The target is the small subunit of bacterial exodeoxyribonuclease 7.
Target sequence: MTKKKQVSSFEQNLKRLEEISEKLESEEIGLDDAIELFEKGVKLSKSCLATLKNAELKITELKKDLSDFSDDEDDELDE
Starting antibody Fv, heavy then light chain, each numbered sequentially from its own first residue: VH: EVQLVESGGGLVQPGGSLRLSCAASGFTIKLYDMHWVRQAPGKGLEWVAATDALLSYETYADSVKGRFTISADTSKNTAYLQMNSLRAEDTAVYYCAREEKVAPDAFEYWGQGTLVTVSS VL: DIQMTQSPSSLSASVGDRVTITCRASQSIVDELAWYQQKPGKAPKLLIYSASSLQSGVPSRFSGSRSGTDFTLTISSLQPEDFATYYCQQNFNYPTFGQGTKVEIK

Predicted starting complex, target first:
């Protein structure tokens, strides 16, 4: 093993979004705090979407590789 | 007018400790992830750490993990970098930086930097 | 870690020249790349974010582009004030920087 495991910013950002959601659902939250949390949530969501776009591209490449390697064995492979 | 002002750099022996401060004005650090980026003399830029003061999340480069602690005091609008167990390779100018409003982890604003020298 | 390999390490050019600096990511980072300019004794200045978006206040002679994992910073007509070192930085995961490119004016 030659590769350090890297902490995923996607997983961290999902946890941050969950915490934002919980805080926004609090009955004690004021308007200014809610605006701040929402703004941060939008930014984190953009980061997560970039990661999902990259994963989608990678899945498309893997489907192509599987098709090139095997004639019909992976026809049921879902996207 | 956004400003970041670092302070606390200096000369320290290996194994020593130092605390850097980044005083922010023109924005509330609670809204933005704050970062430390360093540059060894004559070398390139290296990201060190980030803090989300609103949600209390901190991340570190592997090179400093376990030795450095990033924090923020939102009441003083100031971020900090506590550096322990310092090594010669930690010698650098340390910048604090604020992320770009639209693009996370792109650094729109930088301080002037503070020099940390770790030498016997 | 995502490695950013920047080239060339240095170049010399005349005022008015078109200058191109490249940066290659060790994996896909989509468009999550920024370019910085740094002059001696100064902090870096953000030029380009999201691979091709020009930061406010940056002259239009600067542009960025992407082809797969290869990213390019172009200065269409080099000016004397463009003498500096340039860095790319990925922001897809925890940030990493290229090694830098020093641009010298003849």
């Amino acid at each position: 093993m030659t590769k350090k495991k890297q902490v995923s910013s996607f997983e961290q950002n999902l946890k941050r979004l969950e915490e934002i959601s919980e805080k926004l659902e609090s009955e004690e939250i004021g308007l200014d705090d809610a605006i701040e949390l929402f703004e941060k949530g939008v930014k984190l969501s953009k980061s997560c979407l970039a990661t999902l776009k990259n994963a989608e591209l990678k899945i498309t490449e893997l489907k192509k590789d599987l098709s090139d390697f095997s004639d019909d064995e992976d026809d049921e492979l879902d996207e | 007018e956004v400003q970041l002002v670092e302070s606390g750099g200096g000369l320290v022996q290996p194994g020593g400790s130092l605390r850097l401060s980044c005083a922010a004005s023109g924005f509330t650090i609670k809204l933005y992830d704050m970062h430390w980026v360093r540059q060894a003399p004559g070398k390139g830029l290296e990201w060190v750490a980030a803090t989300d003061a609103l949600l209390s999340y901190e991340t570190y480069a592997d090179s400093v993990k376990g030795r450095f602690t990033i924090s923020a005091d939102t009441s003083k609008n100031t971020a900090y970098l506590q550096m322990n167990s310092l090594r010669a390779e930690d010698t650098a100018v340390y910048y604090c930086a604020r992320e770009e409003k639209v693009a996370p982890d792109a650094f729109e604003y930088w301080g002037q930097g503070t020099l940390v020298t770790v030498s016997s | 870690d995502i490695q950013m390999t920047q080239s060339p390490s240095s170049l010399s050019a005349s005022v008015g020249d078109r200058v191109t600096i490249t940066c290659r990511a060790s994996q896909s980072i989509v468009d999550e790349l920024a370019w910085y300019q740094q002059k001696p004794g100064k902090a870096p200045k953000l030029l380009i974010y999201s691979a091709s978006s020009l930061q406010s206040g940056v002259p239009s002679r600067f542009s960025g582009s992407r082809s797969g994992t290869d990213f390019t910073l172009t200065i269409s007509s080099l000016q004397p004030e463009d003498f500096a070192t340039y860095y790319c930085q990925q922001n897809f995961n925890y940030p990493t920087f290229g090694q830098g490119t020093k641009v010298e004016i003849k």
Nothing below was measured: the structures and every effect on binding were computed.

The first round combined heavy L54→S + heavy L55→Y + heavy V102→F + light N93→D. If these were made, binding of this antibody to the target would probably be badly compromised, so the starting design remained the template. L54 and L55 sit in CDR-H2, where L54 packed on the target's L37 and L55 on its R16, I20 and K23. V102, in CDR-H3, made only slight contact with K43 and K46, while light N93, in CDR-L3, hydrogen-bonded to S9. The variant gave no pose reliable enough to show new contacts. Serine's small, polar side chain probably suited L37 poorly, but four changes at once leave the blame unassigned.

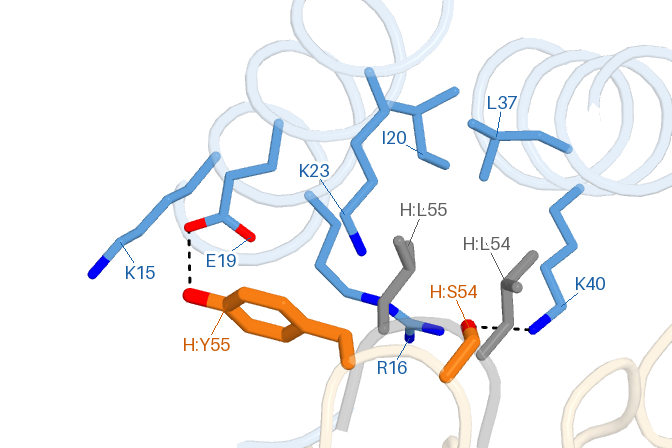
Heavy L55→Y and L54→S, with the old side chains in gray, the new ones in orange and the target's K15, R16, E19, I20, K23, L37 and K40 in blue. The close-ups each come from a single predicted structure, whose polar contacts are dashed; a bond that most other predictions lack is treated as absent in the text.

The second round took heavy D33→V + heavy K101→E + light N93→H + light Y94→F. Computed against the template, the combination was strongly negative for binding and was dropped. Heavy D33, in CDR-H1, had formed salt bridges with the target's R16 and K40, and valine has no charge with which to replace them. K101, in CDR-H3, had hydrogen-bonded to K43 through its backbone. In CDR-L3, N93 had bonded to S9 and Y94 had packed on V7, S8 and S9. No dependable pose came back, so losing the D33 charge is a likely contributor, not a proven one.

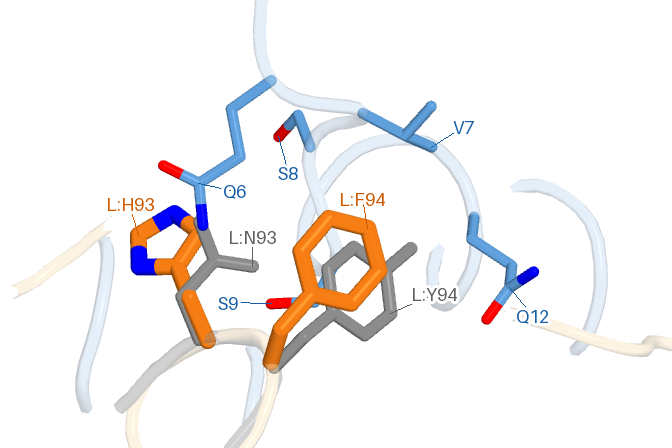
Light Y94→F and N93→H laid onto the earlier design's pose, with the target's Q6, V7, S8, S9 and Q12.

The third round paired heavy Y57→F with light N93→D. The thing to know about this pair is that it was predicted to strengthen the interaction with the target, by a clear margin, and both substitutions passed into the template. Y57, in CDR-H2, had packed on Q12, K15, R16 and E19 and hydrogen-bonded to E19. Phenylalanine gave up that bond but kept all the packing, so the ring seems to matter more here than the hydroxyl. Light D93 kept the hydrogen bonds to S9 and its backbone. Elsewhere, heavy D105 gained a salt bridge with K43, while heavy K101 and light F92 lost backbone hydrogen bonds and heavy P104 lost its packing on K43. The pair was not separated in this round.

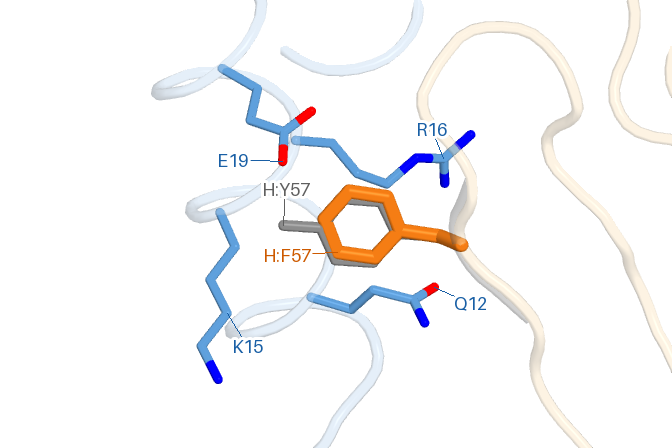
Heavy Y57→F, with the target's Q12, K15, R16 and E19.

The fourth round brought in heavy L31→M + heavy L55→N + heavy F57→L + light E32→P. The change was predicted to hurt binding severely, and the template stood. L31, in CDR-H1, had packed on the target's E36. L55 now reached K40 as well as R16, I20 and K23, and F57 lay across Q12, K15, R16 and E19. E32, in CDR-L1, made only marginal contact with A50. The model could not place the variant convincingly. Asparagine is a polar replacement for a leucine that had I20 among its neighbors, which may have cost something, though the other three changes could have done so too.

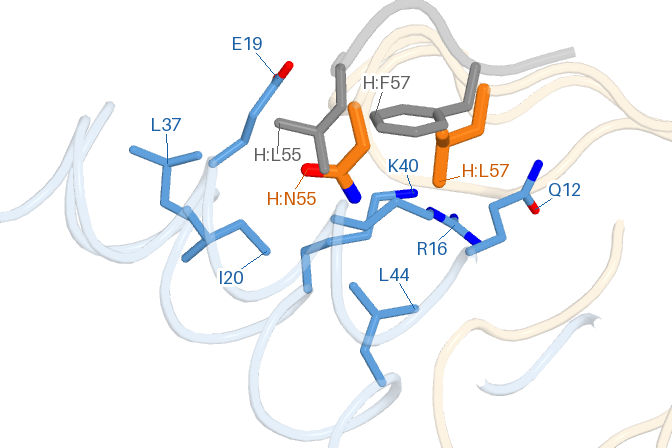
Heavy L55→N and F57→L laid onto the earlier design's pose, with the target's Q12, R16, E19, I20, L37, K40 and L44.

The fifth round tested heavy D33→H + heavy L55→F + heavy E99→K + light F92→Y. By the model's reckoning, this variant was a much weaker binder than the template, which therefore did not change. E99, in CDR-H3, had packed on the target's K43 and formed a salt bridge with it; lysine there sets like charge against like, probably a poor exchange. D33 had paired with R16 and K40, L55 had packed on its usual group, and light F92, in CDR-L3, had packed on A50, T51 and N54. With no trustworthy new pose, the separate contributions stayed hidden.

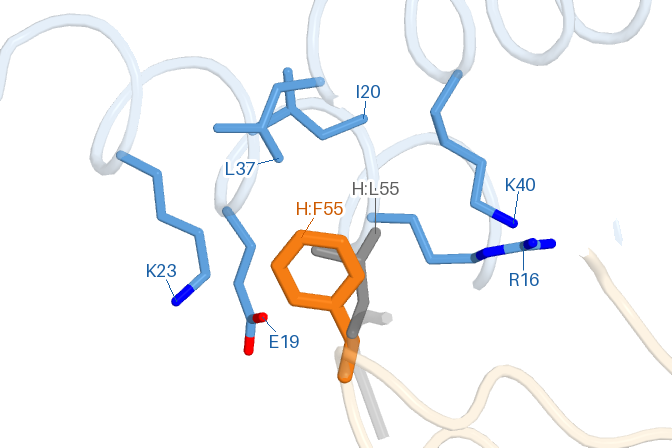
Heavy L55→F laid onto the earlier design's pose, with the target's R16, E19, I20, K23, L37 and K40.

The sixth round changed only the light chain: S53→T + Y94→L. As a result, predicted affinity toward the target was largely lost, and neither substitution was kept. S53, in CDR-L2, had no lasting contact with the target. Y94 was far busier, packing on Q6, S8 and S9 while its side chain hydrogen-bonded to the backbone of V7, S8 and S9. Leucine can pack but cannot form those bonds, so suspicion falls on position 94. The two changes were never tried apart, however, and the new arrangement could not be read.

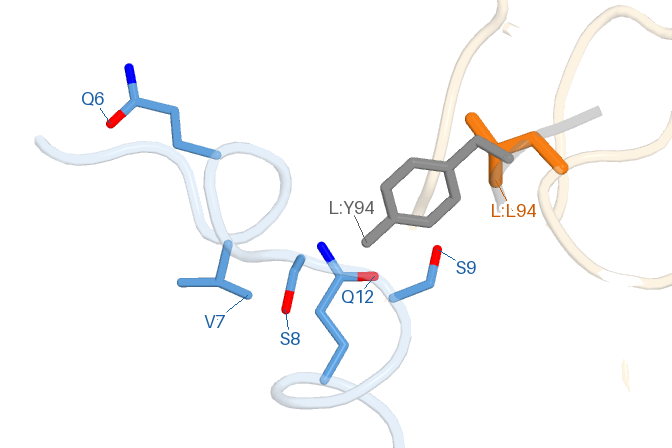
Light Y94→L, with the target's Q6, V7, S8, S9 and Q12.

The seventh round was a single substitution, light D93→N, restoring the starting residue. If it were made, binding to the target would probably be badly compromised, so D93 stayed. In the template its side chain hydrogen-bonded to S9 and to S9's backbone. Asparagine is almost the same size and can also hydrogen-bond, which points to the negative charge as the useful feature. The contacts don't explain the size of the drop: asparagine had made both bonds in the starting design, and this variant yielded no firm pose for comparison.

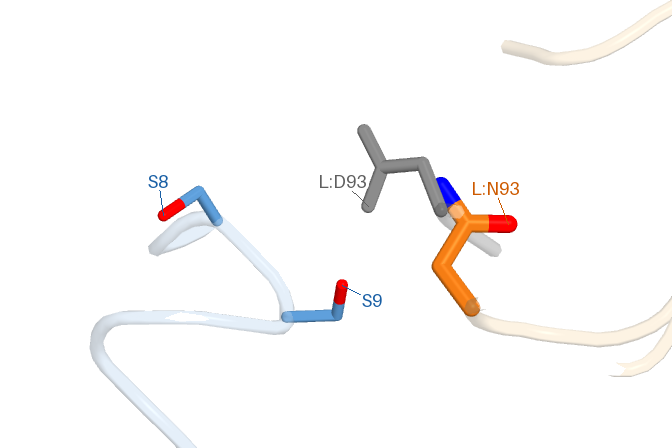
Light D93→N, with the target's S8 and S9.

The eighth round joined heavy L55→D + heavy E99→D + heavy P104→Y + light Y94→T. Computed against the template, the set was strongly negative for binding, and it was set aside. L55 had packed on the target's R16, I20, K23 and K40, E99 had held K43 by packing and charge, and Y94 had both packed and hydrogen-bonded along the stretch from Q6 to S9. P104, in CDR-H3, had no stable contact. Threonine is much smaller than tyrosine and has no ring, so it probably covered that stretch less well. The model offered no usable pose to show which change did most harm.

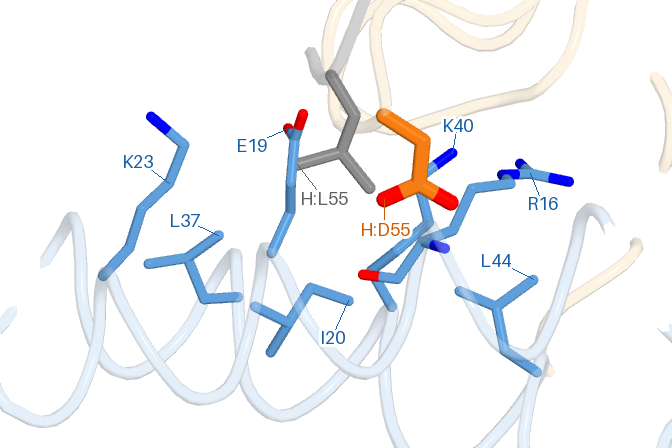
Heavy L55→D laid onto the earlier design's pose, with the target's R16, E19, I20, K23, L37, K40 and L44.

The ninth round altered heavy D105→Q + light F92→W + light D93→S + light Y94→L. The thing to know about this group is that it was predicted to weaken the interaction with the target greatly, so the template held. Three neighbors in CDR-L3 changed together: F92 had packed on A50, T51 and N54, D93 had bonded to S9, and Y94 had covered Q6, S8 and S9. In CDR-H3, D105 had formed a salt bridge with K43, which uncharged glutamine cannot do. That loss may have contributed, but the binding arrangement was too uncertain to divide the damage.

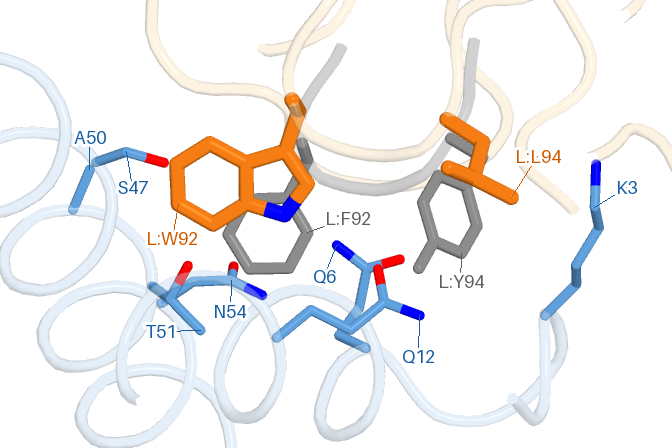
Light F92→W and Y94→L, with the target's K3, Q6, Q12, S47, A50, T51 and N54.

The tenth round carried heavy D33→Y + heavy D105→W + light E32→W + light Y94→N. The change was predicted to hurt binding heavily, and none of it was retained. D33 had bridged to the target's R16 and K40 and D105 to K43, so two acids facing basic residues gave way to uncharged aromatics. That is a plausible source of trouble. E32 had only grazed A50, whereas Y94 had packed and hydrogen-bonded near S9. The variant's own contacts could not be established.

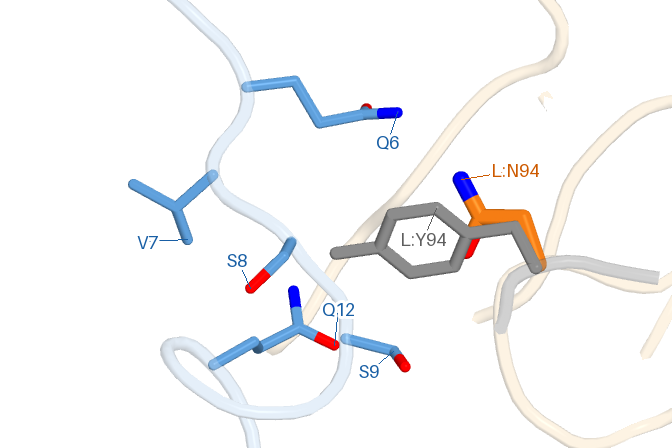
Light Y94→N laid onto the earlier design's pose, with the target's Q6, V7, S8, S9 and Q12.

The eleventh round put heavy E100→M together with light D93→G. By the model's reckoning, this variant was a weaker binder than the template, plainly though not drastically, and the template was kept. Here the new contacts were legible. M100, in CDR-H3, kept the hydrogen bond from its backbone to the target's K43. G93, with no side chain to offer, lost its bonds to S9 and hardly met it, the likelier reason for the decline. Nearby, P104 gained packing on K43, while E99 lost its packing there and D105 its salt bridge.

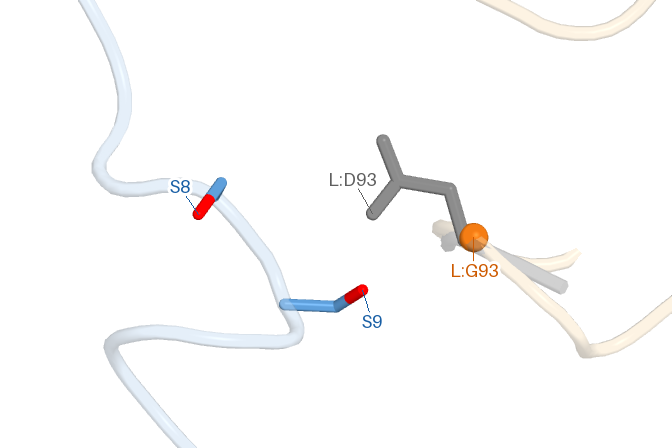
Light D93→G, with the target's S8 and S9.

The twelfth round worked on the heavy chain with D33→N + D52→Y + K101→E + P104→I. As a result, predicted affinity toward the target was largely lost, and the template carried on. D33 and D52, in CDR-H1 and CDR-H2, had both formed salt bridges with the target's R16 and K40, and K101 had paired with its E39. The variant removed both acids and placed a glutamate opposite another glutamate, so the charges were probably mismatched on two fronts. P104 had no settled contact to lose. No pose was sound enough to rank these effects.

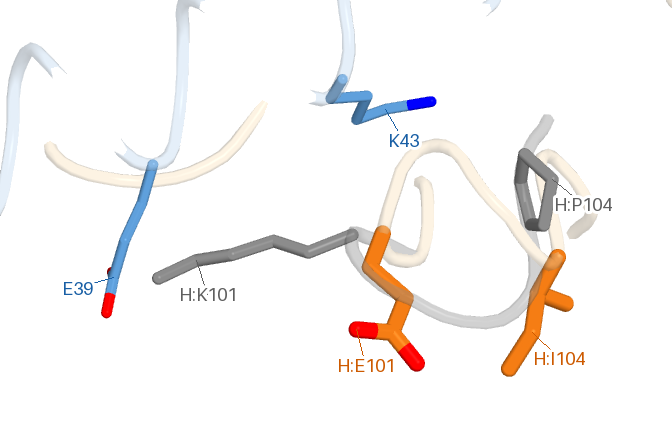
Heavy K101→E and P104→I laid onto the earlier design's pose, with the target's E39 and K43.

The thirteenth round combined heavy E99→D with light D93→N. If both were made, binding to the target would probably be compromised, by a clear but not extreme margin, and the template stood. D99 kept the salt bridge with K43 but lost its packing there, perhaps because aspartate is shorter. N93 kept its hydrogen bond to the backbone of S9 but lost the other, and heavy D105 lost its salt bridge with K43. Oddly, D93→N alone had been predicted to do more damage; the contacts don't resolve that, so the size of its effect is uncertain.

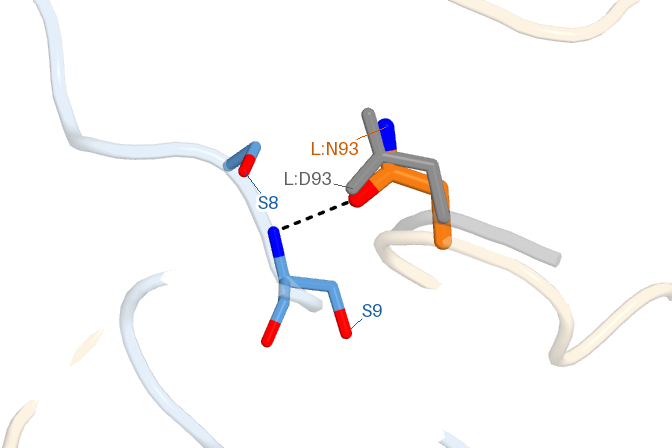
Light D93→N, with the target's S8 and S9.

The fourteenth round made one substitution, heavy L31→Y. Computed against the template, it was clearly positive for binding, and Y31 joined the template. Leucine at this CDR-H1 position had packed on the target's E36 alone. Tyrosine packed on D33, E36 and L37 and hydrogen-bonded to the target's D33. A larger side chain with a polar hydroxyl probably suits this mixed patch better. Heavy K101 also gained packing on K40, while heavy L54 lost its own. With nothing else changed, the predicted gain belongs to this substitution.

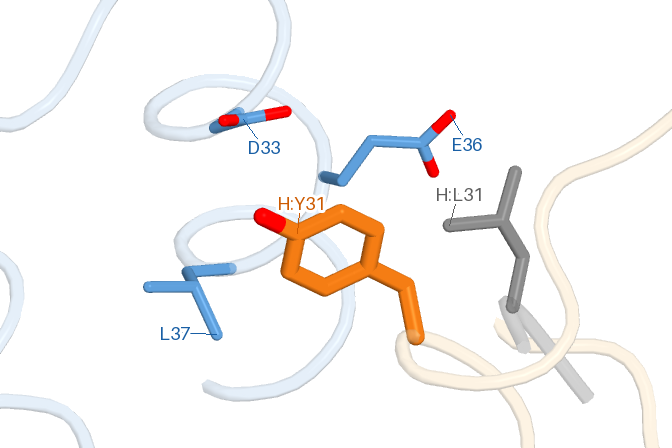
Heavy L31→Y, with the target's D33, E36 and L37.

The fifteenth round gathered heavy M34→I + heavy L54→M + heavy E100→M + heavy P104→V. The thing to know about this set is that it was predicted to strengthen the interaction with the target, again clearly, and all four entered the template. V104 packed on the target's K43 and S47, where proline had no steady contact, so a small apolar side chain may fit there. M54 still packed on L37 but no longer on K23, M100 kept its backbone bond to K43, and residue 34 touched nothing before or after. Heavy K30 gained a salt bridge with the target's D33, while E99, K101 and V102 each lost some packing. The four were not tested singly.

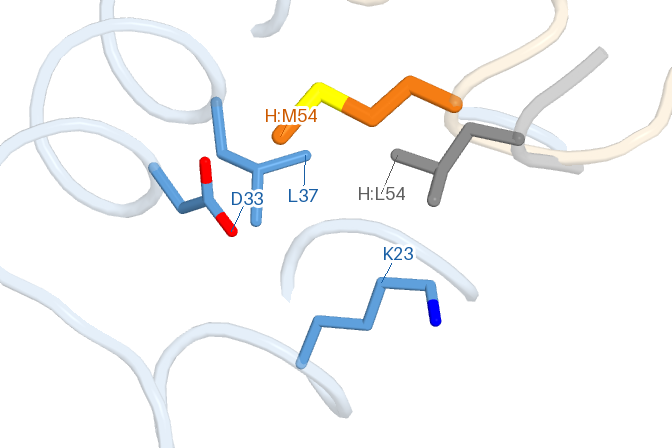
Heavy L54→M, with the target's K23, D33 and L37.

The template after that round was the best design overall, predicted to bind far better than the start, with moderate confidence in its interface. It carries heavy L31→Y, M34→I, L54→M, Y57→F, E100→M and P104→V, and light N93→D.
Final design, heavy then light chain: VH: EVQLVESGGGLVQPGGSLRLSCAASGFTIKYYDIHWVRQAPGKGLEWVAATDAMLSFETYADSVKGRFTISADTSKNTAYLQMNSLRAEDTAVYYCAREMKVAVDAFEYWGQGTLVTVSS VL: DIQMTQSPSSLSASVGDRVTITCRASQSIVDELAWYQQKPGKAPKLLIYSASSLQSGVPSRFSGSRSGTDFTLTISSLQPEDFATYYCQQNFDYPTFGQGTKVEIK

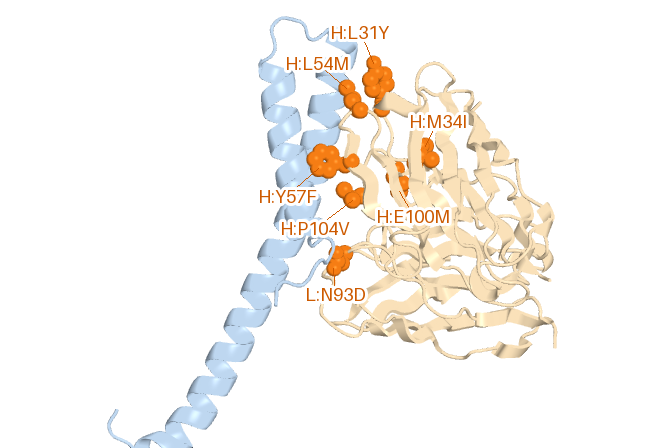
The whole final complex, with the target in pale blue, the binder in pale orange and the side chains that differ from the start as orange spheres.

What the predictions favor is a binder whose charges answer the target's. Acids at heavy 33 and 52 face R16 and K40, and one at heavy 99 faces K43; every round that replaced any of them lost ground, though always alongside other changes. Heavy K101 faces E36 and E39, and glutamate there appeared only in losing rounds.

Between the charges, the heavy chain wants apolar and aromatic surface. Leucine at 55 packs around I20, and tyrosine, phenylalanine, asparagine and aspartate all appeared there in failed combinations. Phenylalanine is favored at 57, methionine is accepted at 54, and valine at 104 came in with a gain. Tyrosine at 31 has the clearest support, having been tested alone.

On the light chain, aspartate at 93 is favored beside S9; asparagine, the only replacement tried alone, was predicted to be worse. Tyrosine at 94 should probably keep both ring and hydroxyl, since phenylalanine, leucine, threonine and asparagine all came in losing rounds. F92, packing on T51 and N54, is best left alone on similar, equally confounded evidence. S28 and V30 also meet N54 but were never varied.

The things to avoid are a basic side chain opposite K43, an acidic one opposite E39, and the loss of the acids facing R16 and K40.